# Reshaping a minibinder against a Nocardia Panacea domain-containing protein

The surface this binder covers is a patch of helices, loops and a little strand on a Panacea domain-containing protein from Nocardia. The 81-residue minibinder meets it with an N-terminal loop and two helices.

Target sequence, possibly one domain of the protein: MAASFSAHDIAQWFVYWADTVDAEVTNLQVQKLLYYAQGHSLATSGRPLFDEPIEAWAEGPVVVDVYHDLQLFEHGPIDISLYVPEELEWDVFEPFESILTSTWDTYGSLATSAPRDSIHLESPWKETFEATGNNVIPLDRLGSFFSHKR

Starting binder: PRFRRNHLREPPLDLGTEEGRRQQRIDELRDEVYEELYDIYQEFKEFKRSSGDKELAEEFRKTLKAMIDAAIRFFRRLEAQ

Computed backbone of the complex, before any changes:
């Protein structure tokens, strides 16, 4: 069975949620939130929240398809009225709201940090970025990292 | 201060393969399309700030969103081939 959501669904949730608490998020901040949400889902349930791969780019973790969807906004805040569908049924997220809200509470206001953030020091991104070959962060490495707290 | 795709994609595309060269052409086309959409988005923000015509601003928003959604669908189909 595929994951319950696409990465696009989760990204839209985070942009929506940010708006409800009078915050704004950028493309790269959304990418960090996707990385953390996926890691937490793997650590707590053993299953991915979404199936799209997360790649290790110089700027941080990236879900490529979501990155492209948000490219319009460049480095600025994502405009909810242009990104989040008016007809999205928010009840579908209810079973996962604790993971999503916990991710936001922990990382939402910290997503924009100094030139190098903690993700660049974490083994899932760092070992993938420094290795040759496949740029995709392995799910088992991601789940293991978030299960063992840093 | 463009959001340059090649600065963010690591590792670089393998231009020795047809797959890599095709993706580069897609990326270049995407950059061109999103540059135009970004310009229209700036016009929308200025119009919304300055006009006072909330009904026309909402019509502008709906059209712009439809254009953005269409661009997203197009590049998804193109990359699925």
């Amino acid at each position: 069975m595929a994951a319950s959501f696409s990465a696009h669904d989760i990204a839209q949730w985070f942009v929506y949620w940010a708006d409800t608490v009078d915050a704004e998020v950028t493309n790269l901040q959304v990418q960090k939130l996707l990385y953390y949400a996926q890691g937490h889902s793997l650590a707590t349930s053993g299953r991915p929240l979404f199936d799209e791969p997360i790649e290790a780019w110089a700027e941080g973790p990236v879900v490529v398809d979501v990155y492209h969807d948000l490219q319009l906004f460049e480095h600025g805040p994502i405009d909810i009225s242009l990104y989040v569908p008016e007809e999205l049924e928010w009840d579908v997220f209810e079973p996962f709201e604790s993971i999503l809200t916990s991710t936001w509470d922990t990382y939402g206001s910290l997503a924009t940090s100094a030139p190098r953030d903690s993700i660049h020091l974490e083994s899932p991104w760092k070992e993938t970025f420094e290795a040759t070959g496949n740029n995709v962060i392995p799910l088992d490495r991601l789940g293991s990292f978030f299960s063992h707290k840093r | 201060p463009r959001f340059r795709r090649n600065h963010l994609r690591e590792p670089p595309l393998d231009l020795g393969t047809e797959e890599g060269r095709r993706q580069q052409r897609i990326d270049e086309l995407r950059d061109e399309v999103y540059e135009e959409l970004y310009d229209i988005y700036q016009e929308f923000k200025e119009f919304k700030r300055s006009s006072g015509d909330k009904e026309l601003a909402e019509e502008f928003r709906k059209t712009l969103k439809a254009m953005i959604d269409a661009a997203i669908r197009f590049f998804r189909r193109l990359e699925a081939q």

Nothing here is measured: structures and effects on binding are all computed predictions. Each candidate makes replacements in the reference, the best binder so far, and is compared with it.

## R2E + R5K + R9G

Problem: What happens when the binder's loop gives up three arginines through R2E + R5K + R9G?

Solution: The predicted effect is neutral, and the reference stays. None of these arginines has a firm hold on the target, nor do their successors. The binder's N6 and L8 pick up contacts, without a net benefit.

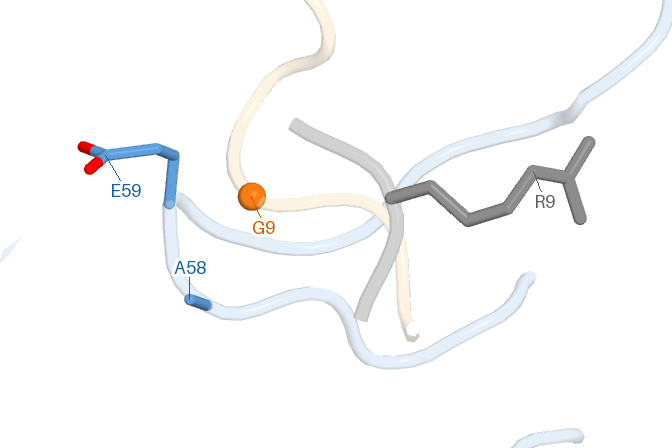
R9G near target A58 and E59, with the old binder overlaid on the new pose; the old side chain is gray, the new orange and the target blue. Throughout, dashed lines are the polar contacts of just the one model drawn; the text follows the consensus of the predictions, so the two can differ.

## R9V + E10H

Problem: How does the loop respond to R9V + E10H?

Solution: The prediction is essentially unchanged, so neither replacement is kept. Binder V9 packs against target E59 and makes a backbone hydrogen bond with it. Binder position 10 trades a backbone hydrogen bond with target N135 for packing on target W57.

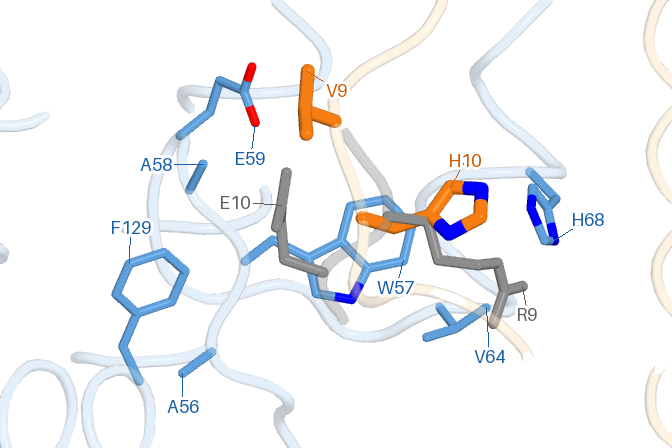
R9V + E10H, with target W57, E59 and H68.

## E58H + I68V

Problem: What does E58H + I68V do in helix 2?

Solution: The predicted effect is strongly negative, and both are dropped. Binder H58 removes a like-charge pairing with target E86 but makes no stable contact. Binder I68 rests on target L72 and L82, whereas valine, one carbon smaller, only grazes L72. Lost hydrophobic packing is a plausible cause, though the replacements are not separated.

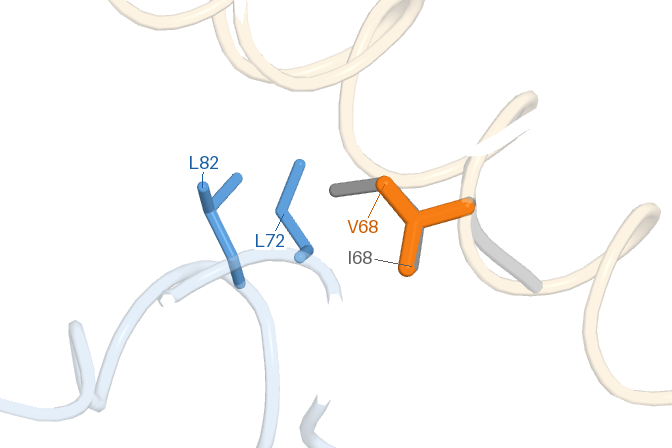
I68V beside target L72 and L82.

## R5K + R9G

Problem: How does the loop pair R5K + R9G fare with R2 left in place?

Solution: It comes out neutral in the prediction and is set aside. Binder position 5 stays free of the target, and G9 just brushes target W57, A58 and E59. Binder L8 gains packing on target L28 and V62 and a backbone hydrogen bond with E59, to no evident advantage.

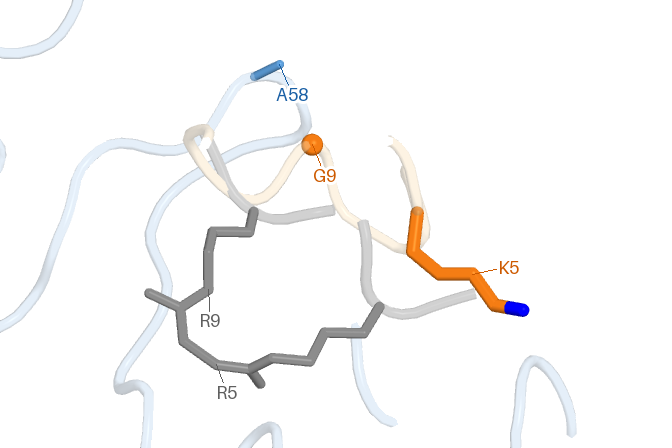
R5K + R9G with target A58, the old binder overlaid on the new pose.

## F3Y + R30N + Y38H

Problem: What follows from F3Y + R30N + Y38H, spanning the loop and helix 1?

Solution: A strongly negative predicted effect rules out the set. Binder Y3 keeps phenylalanine's packing on target E74 and H75. Binder H38 still lies against target L72 and E74, adding a hydrogen bond to the L72 backbone. Binder R30 packs on and hydrogen-bonds to target H68, but the shorter asparagine bonds to target Q71 instead. Losing H68 may matter, although no single replacement can be blamed.

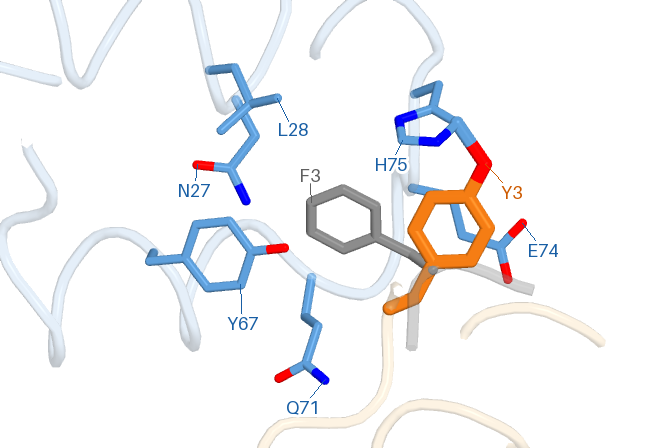
F3Y near target E74 and H75.

## P1K + R2S + Y38K

Problem: Where does P1K + R2S + Y38K, at the binder's tip and in helix 1, lead?

Solution: The predicted effect is negative, and the reference stands. The first two positions have little or no target contact either way. Binder K38 forms a salt bridge with target E74 but gives up tyrosine's packing on target L72, while binder D31 loses its hydrogen bond to target Q71. The charge pair may be poor compensation for the ring.

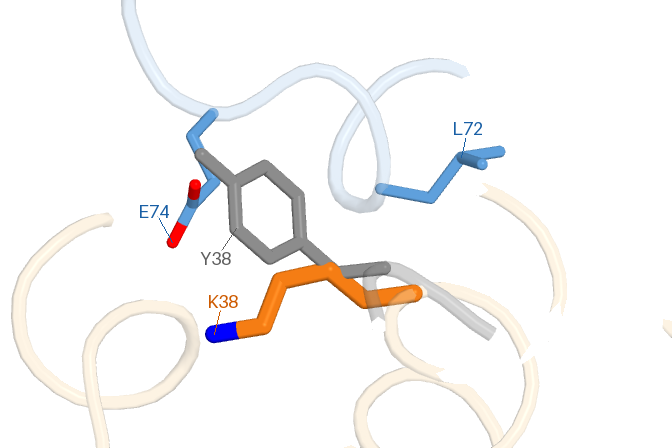
Y38K with target L72 and E74.

## R9K + R76F

Problem: What comes of pairing R9K in the loop with R76F in helix 2?

Solution: This candidate is dropped for a negative predicted effect. Binder position 9 touches the target only lightly with either residue. Binder R76 packs on and hydrogen-bonds to target H8 and forms a salt bridge with target D69. Phenylalanine makes none of these contacts, which is the likelier source of the loss.

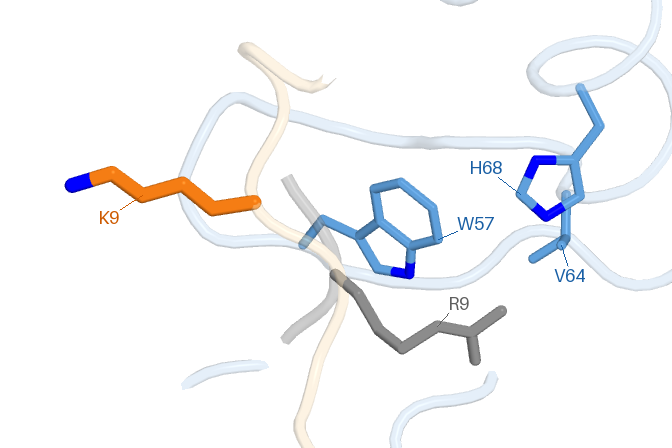
R9K near target W57, V64 and H68.

## Y34L

Problem: What does Y34L, an aromatic-to-aliphatic replacement in helix 1, do alone?

Solution: The predicted effect is positive, and this becomes the reference. Leucine packs on target Q71 and L72, just as tyrosine does. Elsewhere, binder R9, P11 and Y38 gain contacts with target E59, W57 and E74 respectively, while binder D31 and Y41 lose hydrogen bonds. These mixed shifts do not clearly explain the gain.

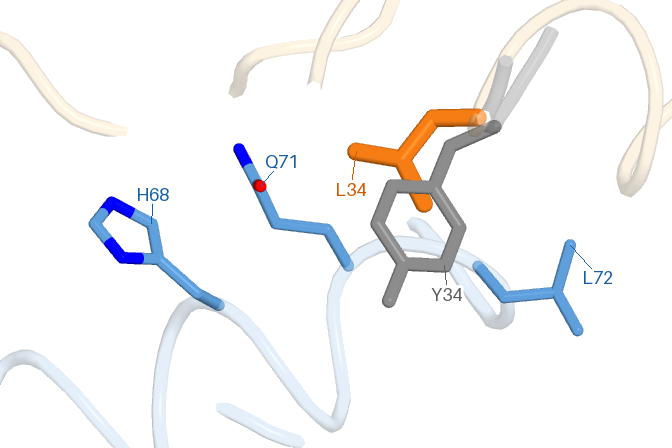
Y34L beside target H68, Q71 and L72.

## L8F + R9Q + E79R

Problem: How does L8F + R9Q in the loop, plus E79R in helix 2, compare?

Solution: The predicted effect is neutral, and none is retained. Binder F8 extends its packing to target L28 and V62, while Q9 loses arginine's salt bridge with target E59. Binder R79 turns a like-charge pairing with target D65 into a salt bridge, but binder R76 loses its own bridge to D65. Gains and losses may cancel.

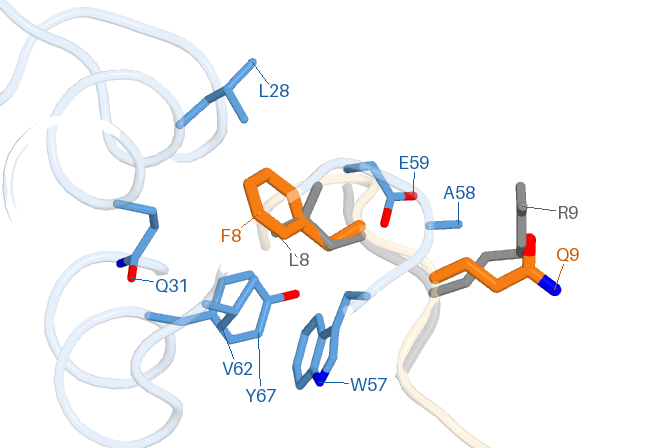
L8F + R9Q, with target L28, W57, E59, V62 and Y67.

## L8I + R9G + L64Y

Problem: What is the result of L8I + R9G together with L64Y in helix 2?

Solution: The prediction shows a strongly negative effect, so the reference holds. Binder positions 8 and 9 both let go of target E59, and binder R76 leaves target D65. Binder Y64 adds target L72 to leucine's contact with L82. Since R9G appears in earlier neutral candidates, the bulky tyrosine or branched isoleucine may be responsible, though R9G now removes a salt bridge too.

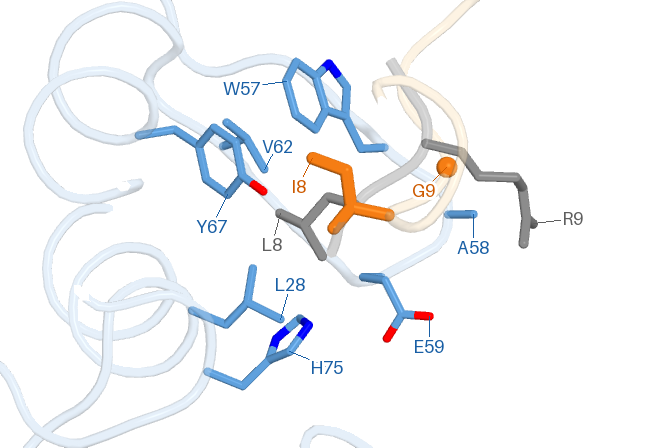
L8I + R9G near target W57, E59 and Y67.

## Y41M + I72F

Problem: What happens with one replacement in each helix, Y41M + I72F?

Solution: The predicted effect is positive, and both pass into the new reference. Flexible binder M41 keeps tyrosine's packing on target L72, F73 and L82. Binder F72 keeps isoleucine's contact with target D69 and also reaches target Y83. That added aromatic packing may help, but the credit belongs to the pair.

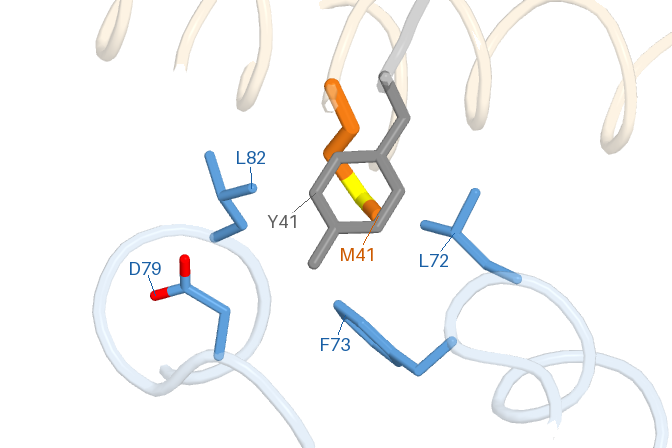
Y41M with target L72, F73, D79 and L82.

## P11M + K45M + E79Q

Problem: How does P11M + K45M + E79Q, touching the loop and both helices, perform?

Solution: No clear effect is predicted, and the reference remains. Binder M11 loses proline's packing on target W57, and binder position 45 stays at the fringe near target D79. Binder Q79 removes the like charge beside target D65 but hardly touches it.

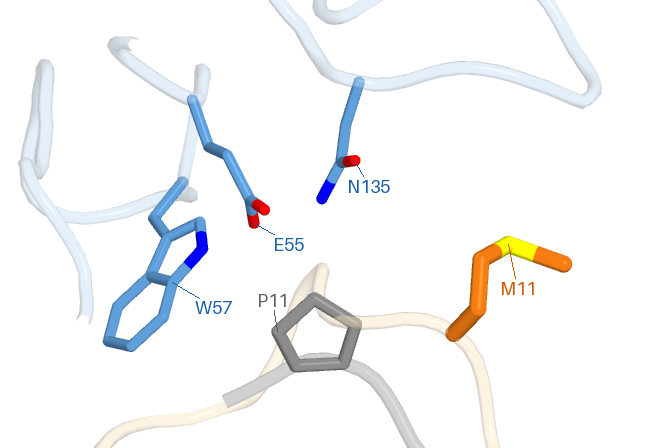
P11M near target E55, W57 and N135.

## F3Y

Problem: What does F3Y, one added hydroxyl in the loop, do alone?

Solution: Its predicted effect is neutral, so it is not adopted here. In this reference, neither ring holds a stable target contact. This suggests that the earlier loss with F3Y + R30N + Y38H comes from the helix replacements.

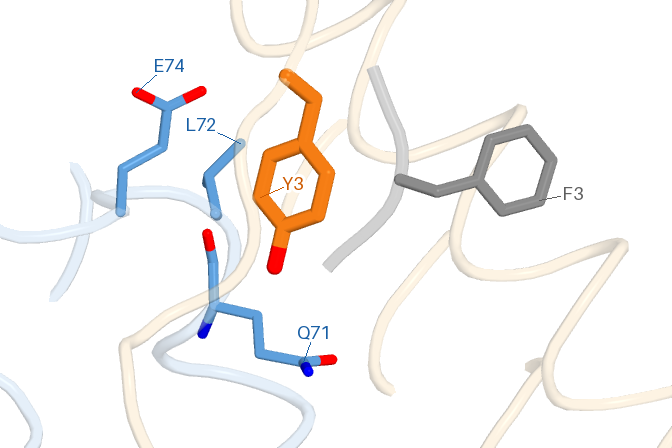
F3Y with target Q71, L72 and E74, the old binder overlaid on the new pose.

## R30N + L37W

Problem: How does helix 1 take R30N + L37W?

Solution: The predicted effect is strongly negative, and the pair is discarded. The candidate cannot be placed reliably on the target, so its contacts are unknown. In the reference, binder R30 holds target H68, and binder L37 grazes target L72. Both candidates containing R30N fare badly, hinting that arginine's reach matters, but tryptophan's bulk could also interfere.

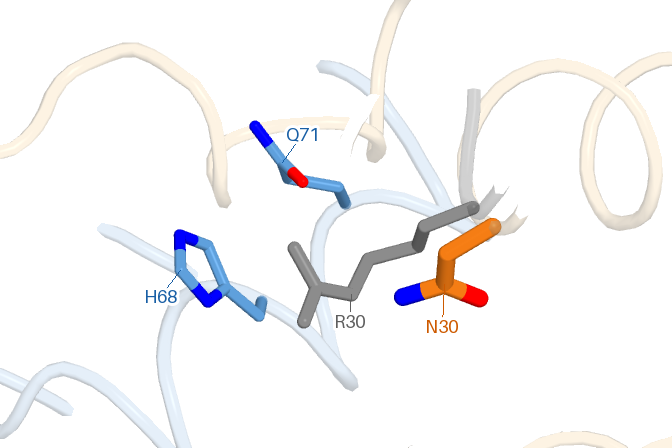
R30N near target H68 and Q71, with the candidate overlaid on the reference pose.

## L64Q + R76N

Problem: What do two amide side chains, L64Q + R76N, bring to helix 2?

Solution: They have a strongly negative predicted effect and are not kept. No trustworthy binding arrangement emerges. Glutamine puts a polar group where binder L64 packs on target L82, and asparagine lacks the length and charge with which binder R76 engages target H8 and D69. Either could account for the loss.

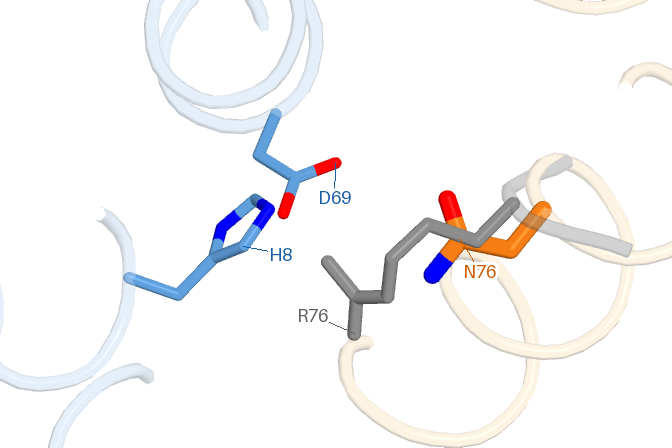
R76N near target H8 and D69, with the candidate overlaid on the reference pose.

## N6L + R9Y

Problem: What changes with N6L + R9Y in the loop?

Solution: The predicted effect is neutral, leaving the reference in place. Binder L6 turns a glancing contact into packing on target Y67 and H75, plus a backbone hydrogen bond with Y67. Binder Y9 packs on target E59 in place of a salt bridge. Meanwhile binder H7 and L8 lose packing, so the loop seems merely to exchange contacts.

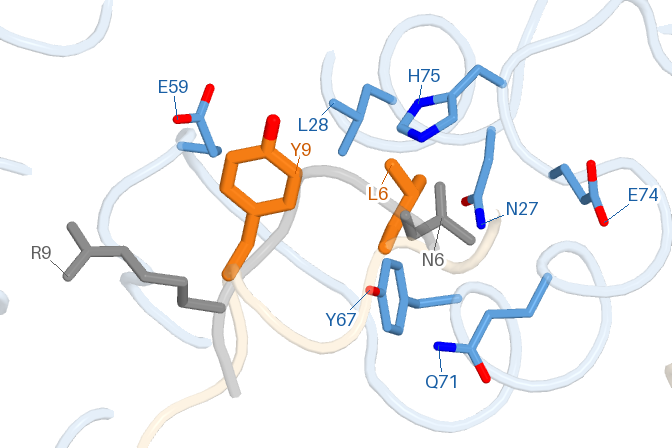
N6L + R9Y with target E59, Y67 and H75.

## L34I + R61V

Problem: How do the beta-branched replacements L34I + R61V fare, one in each helix?

Solution: Strongly negative is the predicted effect, and both are dropped. The candidate's position on the target is too uncertain to read contacts. In the reference, binder L34 packs on target Q71 and L72, while binder R61 hydrogen-bonds to the backbone of target S81 and forms a salt bridge with E86. Valine's side chain can make neither polar link, a plausible cause, though isoleucine may contribute.

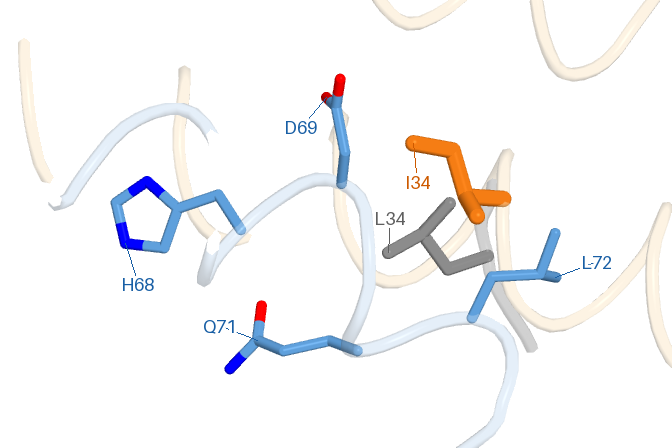
L34I near target Q71 and L72, with the candidate overlaid on the reference pose.

## F72V

Problem: What does F72V do by itself in helix 2?

Solution: The predicted effect is negative, so phenylalanine stays. Binder V72 still packs on target D69 but no longer reaches Y83, and binder E10 loses a hydrogen bond to target H68. Like the original isoleucine, valine falls short of Y83, supporting the inference that a large ring suits this position.

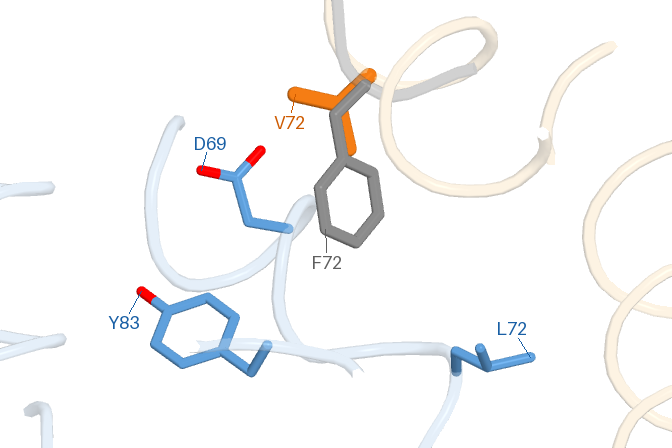
F72V with target D69, L72 and Y83.

## F3Y + E10A + L34Y

Problem: What results from F3Y + E10A in the loop with L34Y, which restores the starting residue in helix 1?

Solution: The predicted effect is positive, and all three enter the reference. Binder Y3 has no stable target contact. Binder A10 keeps packing on target W57 but gives up glutamate's contacts with Y67 and H68. Binder Y34 packs on target Q71 and L72 and now hydrogen-bonds to the H68 backbone, a bond absent from the starting design. Binder L8 shifts toward target N27 and V62. Because Y34L is favorable earlier, tyrosine's value may depend on its surroundings; no replacement here earns the credit alone.

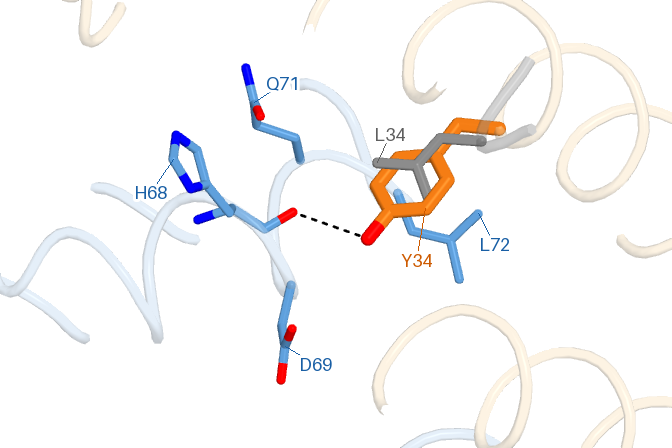
L34Y beside target H68, Q71 and L72.

## The final design

The best design overall is this last reference: PRYRRNHLRAPPLDLGTEEGRRQQRIDELRDEVYEELYDIMQEFKEFKRSSGDKELAEEFRKTLKAMIDAAFRFFRRLEAQ

It differs from the start by F3Y + E10A + Y41M + I72F. It is predicted to be a far better binder, with a confidently modelled interface.

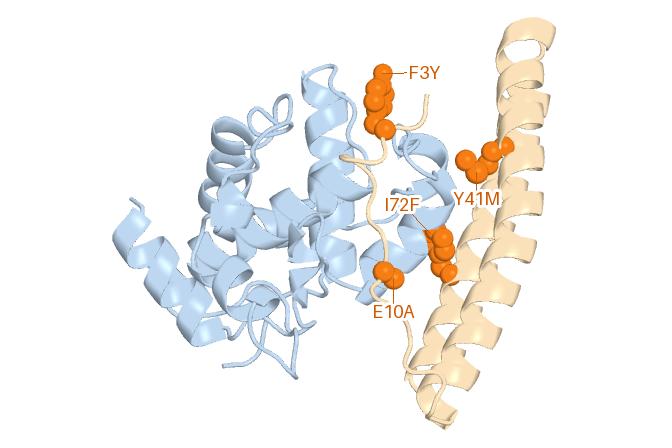
The whole final complex, with the target pale blue, the binder pale orange and side chains that differ from the start as orange spheres.

## What this target wants

The predictions favor hydrophobic cover over target L72, F73 and L82, supplied by binder L37, M41, L64 and I68. They favor a large aromatic at binder position 72 to reach target Y83, which is the preference best supported by a single replacement. Binder position 34 packs on target Q71 and L72 with leucine or tyrosine, depending on context, and Y38 lies against target E74.

Around this core, the predictions favor three binder arginines: R30 at target H68, R61 at S81 and E86, and R76 at H8 and D69. Every candidate replacing one fares worse, though always with other replacements present. With the same caution, they argue against shrinking binder I68, making L64 polar or bulky, putting tryptophan at 37, or exchanging Y38 for histidine or lysine.

The binder's loop, which meets target W57, E59 and Y67, tolerates many side chains, especially at position 9. Extra contacts there, or removing like charges at binder positions 58 and 79, bring no predicted gain in the combinations tried.